The binder covered a patch of strands and loops on the target, a DUF4873 domain-containing protein from Nocardia. The strands presented a mixture of tyrosine, valine and arginine side chains, and an adjoining loop carried a phenylalanine and a tryptophan side by side.

Target sequence: MTDYDYVGPATVTVGGRDIAVELVLRGHFQGIDGIYRWYGRIRPNPELATAVGDRAEGTVETSFGTAAAVFGDLDFWDRYRVSGRSTPPFFVPKCLADLDDPATTG

The starting design was a helical minibinder of 85 residues: SYKNMSKRKKRALDKFIRDLKKKGMKDKKLIAAIMAFMIPLLAGPPPANSVEPLDDAEKVLLKMIKSPRDRRIFRAAFRRFKAMG

This is the structural model for those sequences.
Amino acid sequence: MTDYDYVGPATVTVGGRDIAVELVLRGHFQGIDGIYRWYGRIRPNPELATAVGDRAEGTVETSFGTAAAVFGDLDFWDRYRVSGRSTPPFFVPKCLADLDDPATTG
Amino acid sequence: SYKNMSKRKKRALDKFIRDLKKKGMKDKKLIAAIMAFMIPLLAGPPPANSVEPLDDAEKVLLKMIKSPRDRRIFRAAFRRFKAMG
């Protein structure tokens, strides 16, 4: 079993800066409110620490897409938590037809 | 090792162990085993693909705790520990 839905490179935009990072993301669909929620951890990155500080908002871009995100809450390994709602910056099947296609149509 | 951990990690681990004892966990061998698991985890790099390594650690550690009472104590103390980082 995997602990993630995406692992790999991303570009974080925060404070007017584009920062190359490595991160792991996962998400789930909240059945009660109907909102897809996603979150993860960004590997330690000094440039990101300078740009985020305590908490910041910005975007996360991967090869699968771009999503609005909040950054903060460093863990014991100095990894920022990143989170967002609705459209994640990674592939999520929306229906069975998405599973039948070659991945990445959008 | 414990020596290689940051002050933040050391304080958090020490608080967690004290919390286990304060809540009534008496099994010294169990507490030592929990420490032996947690020290290398906290002293080392995060597992590369783990979003929340402490959640993963909790699952593993609960498997070694057989007493329902000790499991309840552990869950309560570990929840507080996770809130520290």

All structures, and all verdicts on whether a substitution helped, hurt or made no difference, were computed rather than measured.

## Round 1: Pro53Glu and Phe81Asp

According to the model, Pro53Glu with Phe81Asp likely diminished binding greatly. In the parent sequence, meaning the best design so far, binder Pro53 in helix 3 lay against target Trp77 and Arg79, and binder Phe81 in helix 4 met target Phe76. The variant had no reliable placement, plausibly because carboxylates are costly to bury against aromatic rings.

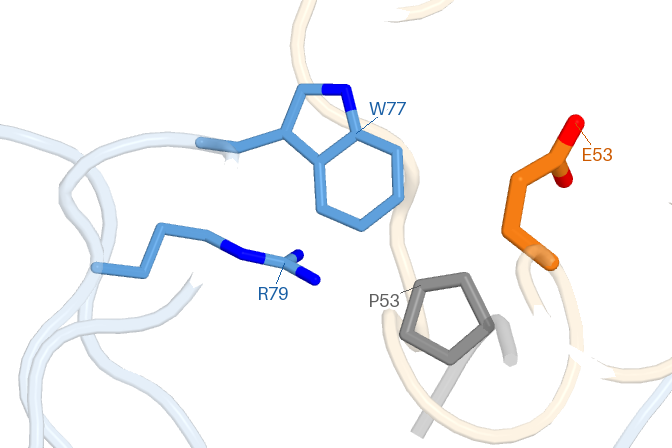
Pro53Glu, with the old side chain gray, the new one orange, and target Trp77 and Arg79 blue. Only one of the repeated predictions is pictured each time, with dashes for its possible hydrogen bonds; the text follows the consensus of the predictions, so the two can differ.

## Round 2: Leu42Gln and Asp55Ser

Leu42Gln and Asp55Ser came next, and predicted binding fell sharply. Binder Leu42 in helix 2 had touched both target Phe76 and Trp77, whereas Asp55 had no steady partner. No convincing complex formed, and losing the hydrophobic leucine seemed the likelier cause.

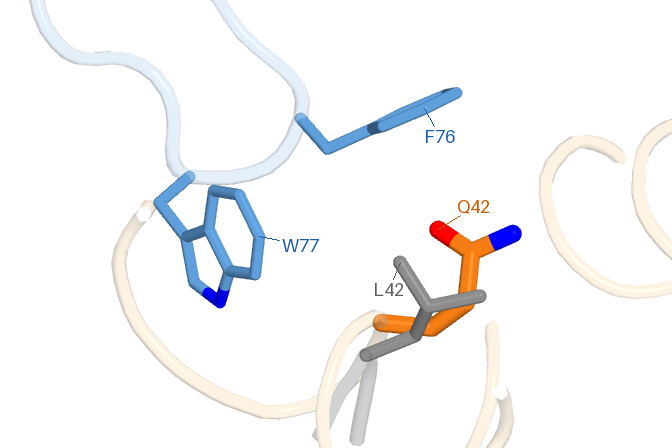
Leu42Gln, overlaid on the earlier design's pose, beside target Phe76 and Trp77.

## Round 3: Glu52Asn and Phe81Val

Glu52Asn and Phe81Val made the design a worse binder in the prediction. Loop residue 52 traded salt bridges with target Arg41 and Arg81 for a hydrogen bond to target Tyr39, while the new valine still reached target Phe76. Removing a negative charge beside these arginines may have outweighed the contacts gained elsewhere.

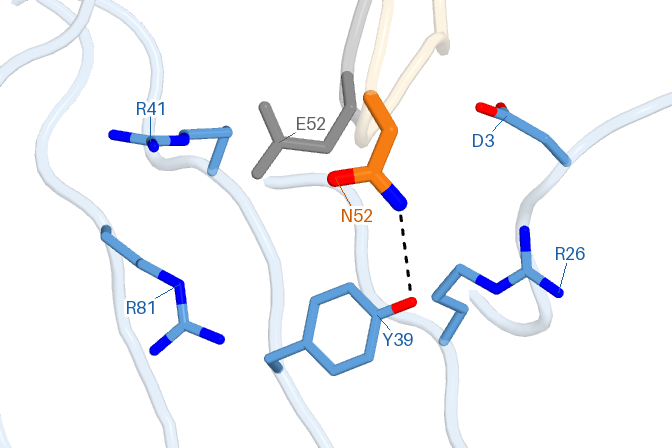
Glu52Asn among target Asp3, Arg26, Tyr39, Arg41 and Arg81.

## Round 4: Lys9Thr and Leu54Met

With Lys9Thr and Leu54Met in place, the modelled binder underperformed the parent sequence. Thr9 in helix 1 stayed against target Phe76 and added a hydrogen bond to its backbone, and Met54 kept the leucine's contacts with target Phe76 and Trp77. Binder Arg8 and Val51 exchanged some partners, but the contacts gave no clear explanation.

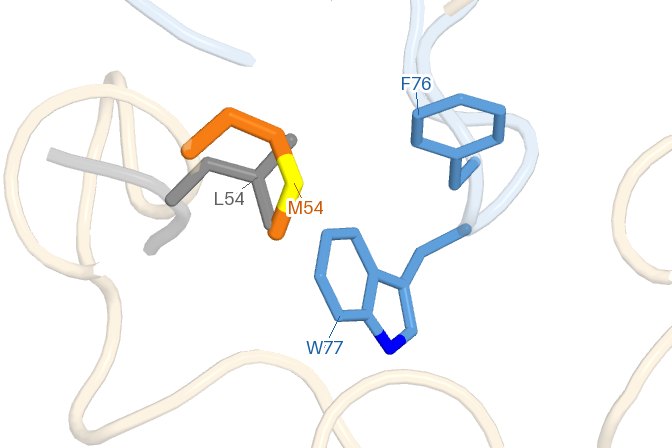
Leu54Met beside target Phe76 and Trp77.

## Round 5: Arg8Gln, Pro53Thr and Phe81Asn

After Arg8Gln, Pro53Thr and Phe81Asn, the binder was expected to hold on far more loosely. Its positions 8 and 81 both let go of target Phe76, and the pose shifted, although Thr53 still met target Trp77 and hydrogen-bonded to target Arg79. The shorter, polar amides probably made a poor wall around the phenyl ring.

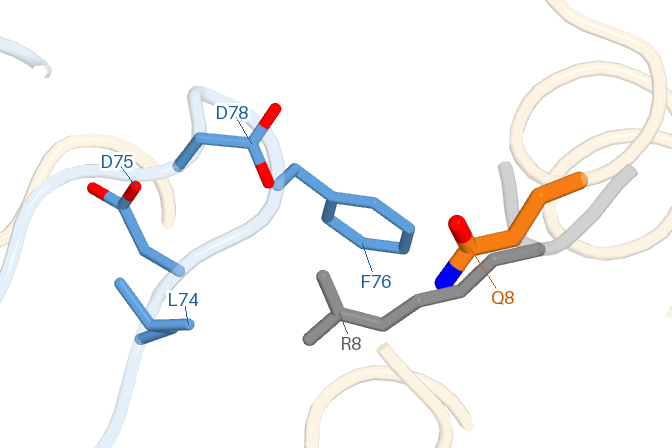
Arg8Gln near target Leu74, Asp75, Phe76 and Asp78.

## Round 6: Ala48Phe and Pro53Phe

The model suggested that Ala48Phe and Pro53Phe left affinity much lower, with no dependable binding mode. Binder Ala48 had made no lasting contact, so suspicion fell on position 53, where phenylalanine may have been too large for the proline's place against target Trp77 and Arg79.

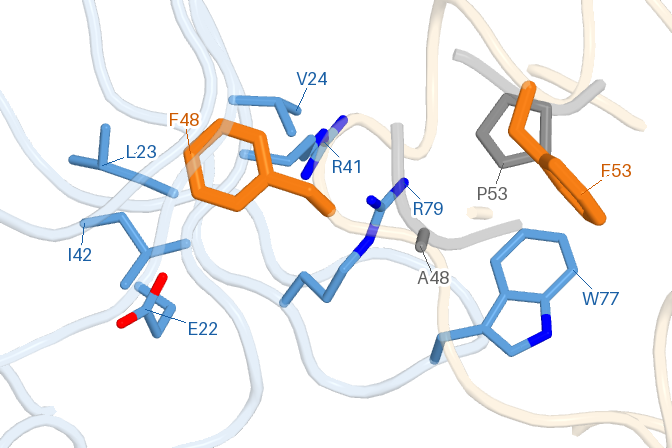
Ala48Phe and Pro53Phe, overlaid on the earlier design's pose, with target Val24, Arg41, Trp77 and Arg79.

## Round 7: Leu42Thr, Phe81Ala and Met84Leu

Going by the model, Leu42Thr, Phe81Ala and Met84Leu likely weakened binding severely. Thr42 kept target Phe76 but lost Trp77, Ala81 only grazed Phe76, and Leu84 lost the methionine's faint contact with it. Binder Arg8 and Leu41 also withdrew from these rings, suggesting that smaller side chains left the aromatic pair poorly enclosed.

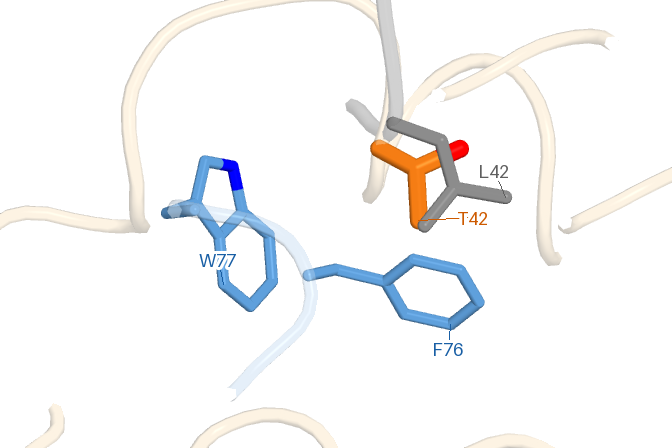
Leu42Thr beside target Phe76 and Trp77.

## Round 8: Asp56Glu and Phe81Gln

This round examined Asp56Glu and Phe81Gln, which diminished computed binding. Lengthening the acid in helix 3 left its negative charge close to target Asp3. Gln81 still touched target Phe76, though an amide was presumably a poorer partner for that ring than phenylalanine.

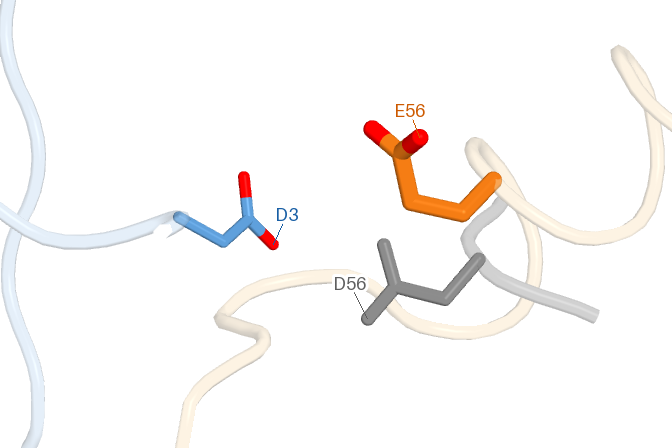
Asp56Glu near target Asp3.

## Round 9: Pro45Arg, Glu52Asp and Phe81Tyr

Pro45Arg, Glu52Asp and Phe81Tyr gave a design predicted to bind about as well as the parent sequence, which was retained. Binder position 45 only brushed target Trp77 either way, and Tyr81 preserved the aromatic contact with target Phe76. Asp52 gave up the glutamate's salt bridges but leaned on and hydrogen-bonded to target Tyr39, possibly an even trade.

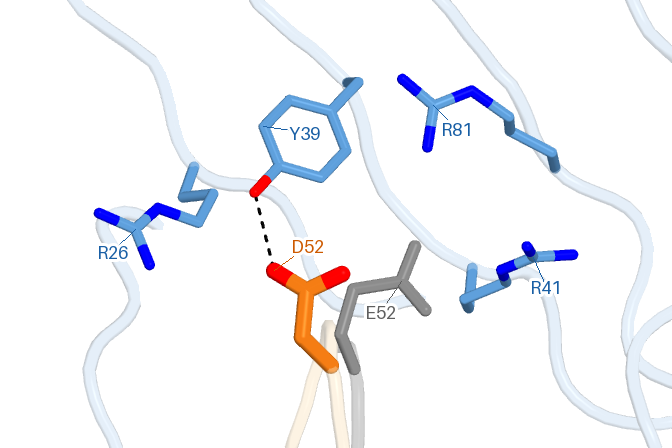
Glu52Asp with target Arg26, Tyr39, Arg41 and Arg81.

## Round 10: Pro45Leu, Pro46Gln and Ala48Tyr

Carrying Pro45Leu, Pro46Gln and Ala48Tyr, the binder fell short of the parent sequence in the model. Leu45 remained marginal, Gln46 left target Trp77 for Arg43 and Pro44, and Tyr48 also reached target Arg43. Binder Gly44 lost its backbone hydrogen bond to target Trp77, so removing the rigid prolines may have disturbed the loop's shape.

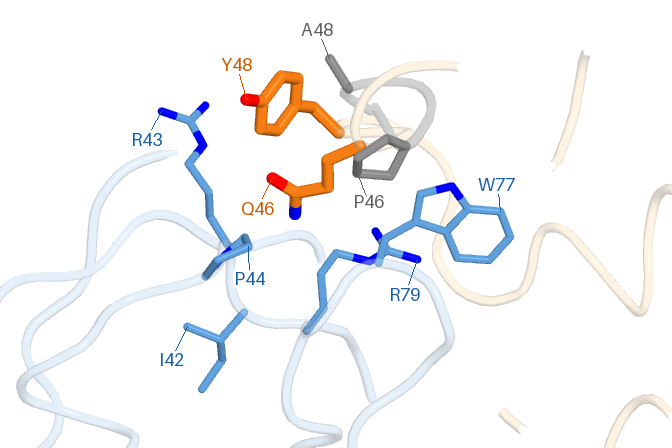
Pro46Gln and Ala48Tyr with target Arg43, Pro44, Trp77 and Arg79.

## Round 11: Val51Leu, Glu52Ala and Pro53Ser

After Val51Leu, Glu52Ala and Pro53Ser, the predicted grip was far looser, and no trustworthy pose emerged. Binder Val51 had nestled among target Val24, Arg26, Tyr39 and Gly40. Leucine may have fitted badly there, but the neighbouring salt-bridging acid and proline disappeared too, so the blame could not be divided.

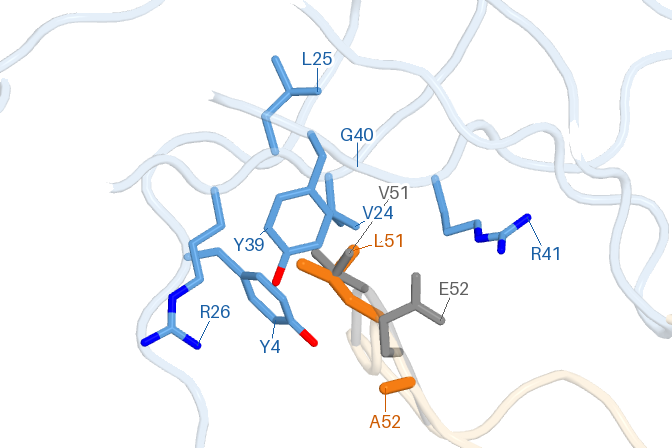
Val51Leu and Glu52Ala with target Val24, Arg26, Tyr39, Gly40 and Arg41.

## Round 12: Leu42Val and Phe81Trp

The model put affinity lower with Leu42Val and Phe81Trp. Binder Trp81 still met target Phe76, though binder Arg8 no longer did. Val42, like threonine earlier, reached target Phe76 but not Trp77, suggesting that leucine's length was needed to span both rings.

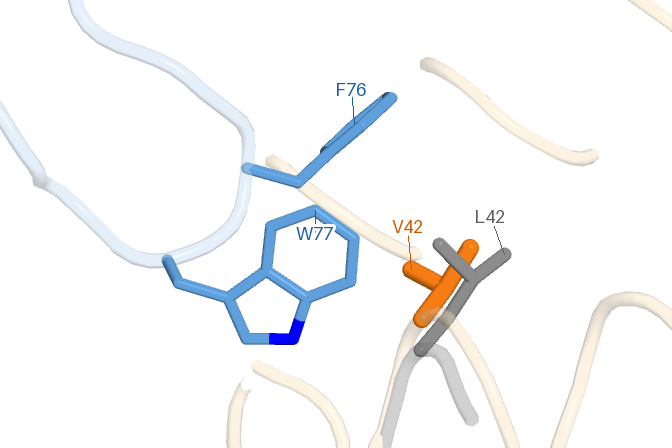
Leu42Val beside target Phe76 and Trp77.

## Round 13: Ser50Thr, Glu52Asp and Phe81Val

By the model's account, Ser50Thr, Glu52Asp and Phe81Val likely enhanced binding, and this became the parent sequence. Thr50 kept the backbone hydrogen bond to target Arg79. Asp52 left target Arg41 and Arg81 for Tyr39, as in round 9, but now also formed a salt bridge with target Arg26. Binder Val81 and Met84 both rested against target Phe76.

Asp52 and Val81 had each appeared before without a gain, so their context seemed to matter. Branched Thr50 may have steadied the loop, though no variant isolated it.

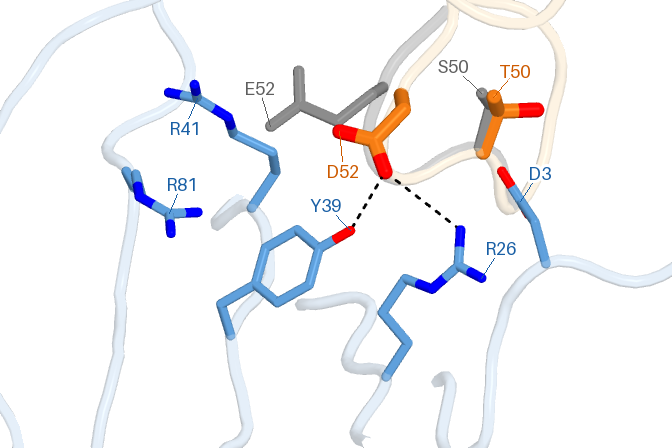
Glu52Asp and Ser50Thr with target Asp3, Arg26, Tyr39, Arg41 and Arg81.

## Round 14: Ala48Arg and Asn49Phe

Ala48Arg and Asn49Phe were examined together, and predicted binding improved, so both were carried forward. Asn49 had touched only target Tyr4 in the parent sequence, whereas Phe49 covered target Tyr4 and Val7, a natural surface for a hydrophobic ring. Arg48 gained contact with target Arg43 despite their like charges. Either added contact could have contributed.

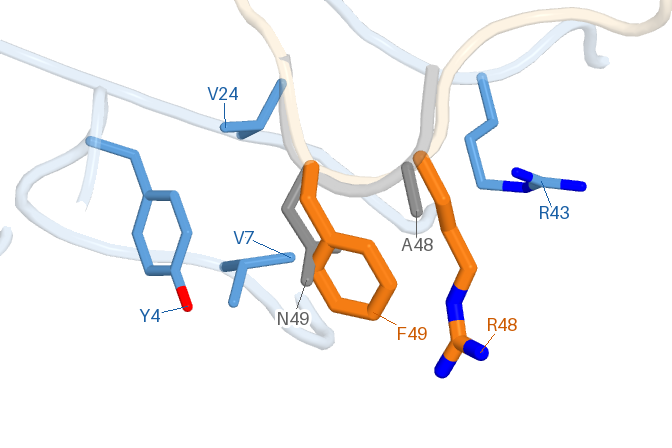
Asn49Phe and Ala48Arg with target Tyr4, Val7, Val24 and Arg43.

## Round 15: Leu41His, Pro47Trp and Phe49Leu

With Leu41His, Pro47Trp and Phe49Leu, the binder was predicted to trail the new parent sequence by a wide margin, and it could not be placed reliably. Binder Leu41 and Pro47 had both lain against target Trp77, with backbone hydrogen bonds to target Trp77 and Arg79 respectively. A polar histidine and a bulky tryptophan could have spoiled that fit, just as the ring covering target Tyr4 and Val7 was removed.

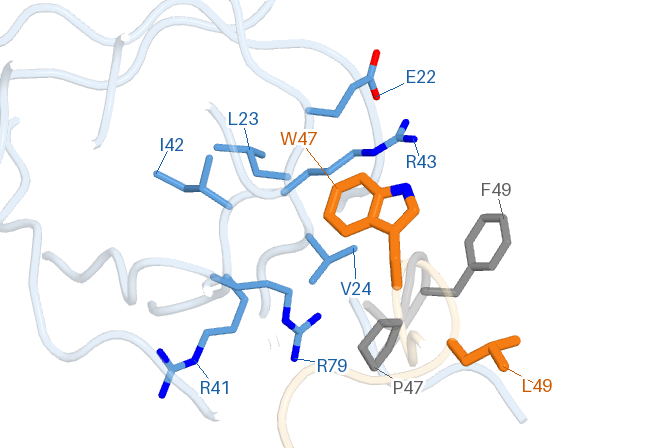
Pro47Trp and Phe49Leu with target Val24, Arg41, Arg43 and Arg79.

## Round 16: Phe49Asn, Thr50Ser and Asp52Glu

After Phe49Asn, Thr50Ser and Asp52Glu restored three starting residues, the modelled binder held on more loosely. Asn49 lost target Val7, Ser50 kept its backbone bond, and Glu52 paired with target Arg41 instead of Arg26 and Tyr39. This supported the parent sequence's loop residues as a group.

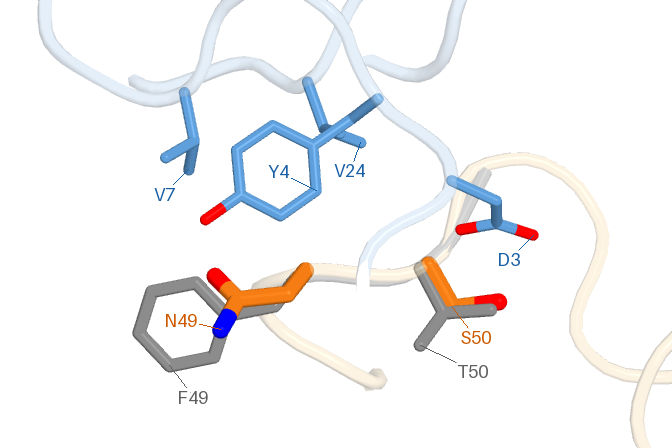
Phe49Asn and Thr50Ser with target Asp3, Tyr4, Val7 and Val24.

## Round 17: Pro45Glu and Arg48Phe

The calculation suggested that Pro45Glu and Arg48Phe lowered affinity. Phe48 stayed against target Arg43 without the charge repulsion, and Glu45, like the proline, hardly reached target Trp77. Neither contact explained the decline, but binder Pro47 lost its backbone hydrogen bond to target Arg79, hinting at altered loop geometry.

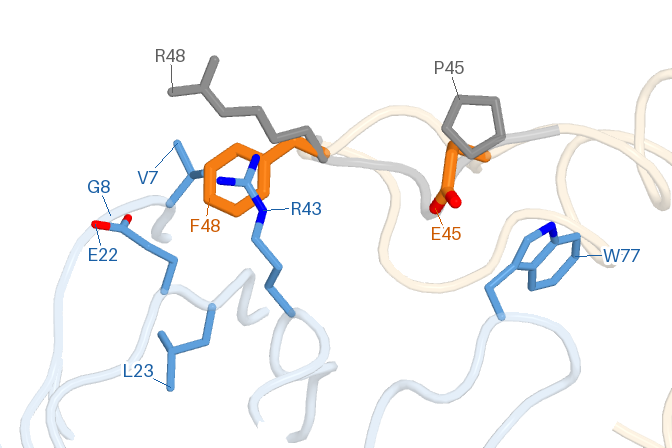
Arg48Phe and Pro45Glu with target Val7, Glu22, Arg43 and Trp77.

## Round 18: Ala12Glu, Pro47Leu and Asp56Ser

From what the model said, Ala12Glu, Pro47Leu and Asp56Ser likely reduced binding. Leu47 lost target Trp77 and the backbone bond to target Arg79, which it now only skimmed. Glu12 put a charge against target Phe76, and binder Val81 lost that ring. Ser56 removed the like charge near target Asp3, but any benefit was apparently outweighed.

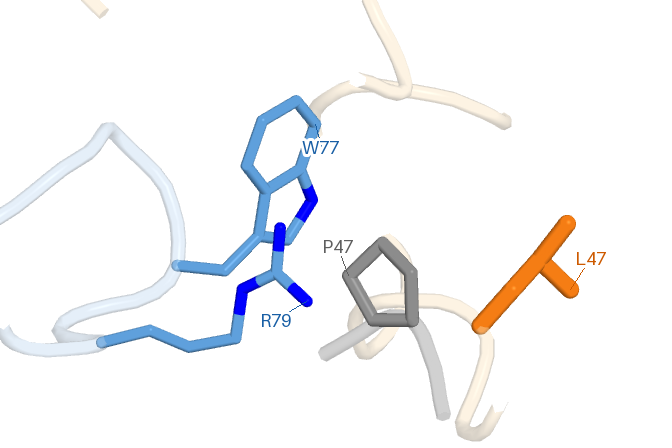
Pro47Leu beside target Trp77 and Arg79.

## Round 19: Pro46Ser and Asp52Val

Here the substitutions were Pro46Ser and Asp52Val, and computed binding dropped steeply, leaving no credible complex. Binder Pro46 had fitted against target Pro44, Trp77 and Arg79, and serine probably offered less surface and less rigidity. Valine could not reproduce the aspartate's polar bonds to target Arg26 and Tyr39.

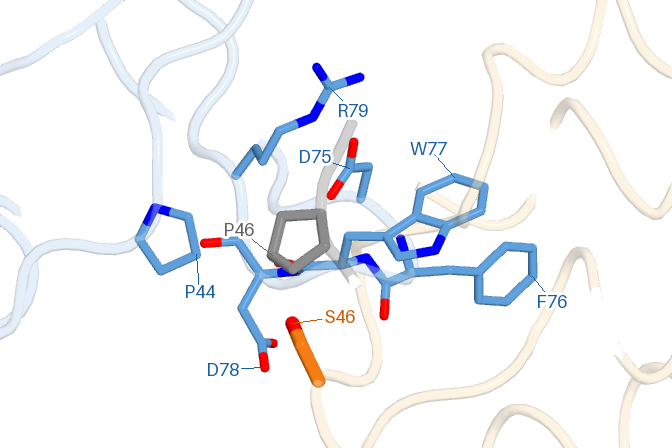
Pro46Ser, overlaid on the earlier design's pose, with target Pro44, Phe76, Trp77 and Arg79.

## What the target wanted from a binder

The best design came from round 14. It carried Ala48Arg, Asn49Phe, Ser50Thr, Glu52Asp and Phe81Val, had a confidently modelled interface, and was predicted to bind far better than the start.

Final sequence: SYKNMSKRKKRALDKFIRDLKKKGMKDKKLIAAIMAFMIPLLAGPPPRFTVDPLDDAEKVLLKMIKSPRDRRIFRAAFRRVKAMG

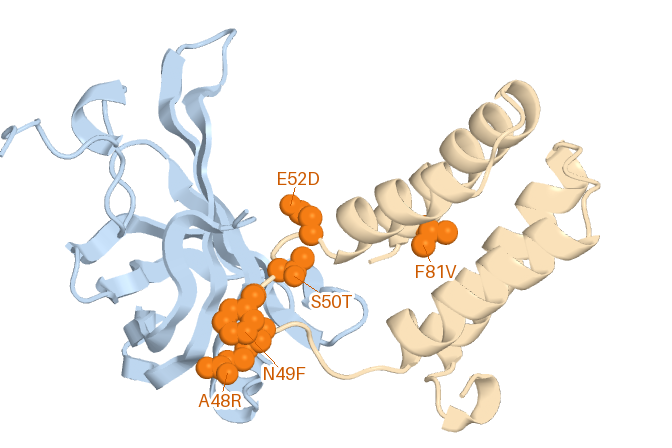
The final complex, with the target pale blue, the binder pale orange and side chains that differ from the start as orange spheres.

The predictions favored a largely nonpolar enclosure for target Phe76 and Trp77. Binder Leu42 and Leu54 spanned both rings. Binder Arg8, Lys9, Ala12, Val81 and Met84 surrounded the phenylalanine, while Leu41, Pro46, Pro47 and Pro53 lined the tryptophan. Binder position 81 did not have to be aromatic, since valine served in the best design.

Along the target's strands, they favored a binder loop with aromatic Phe49 over target Tyr4 and Val7, compact Val51 beside target Val24 and Tyr39, and a short acid, Asp52, reaching target Arg26 and Tyr39. The backbone of binder residues 47, 50 and 51 hydrogen-bonded to target Arg79.

The predictions went against shortening binder Leu42, placing acids or small amides against target Phe76, removing the negative charge at binder position 52, and replacing binder prolines 46, 47 or 53. Every round combined substitutions, so these preferences remained inferences about individual positions, firmest where several rounds agreed.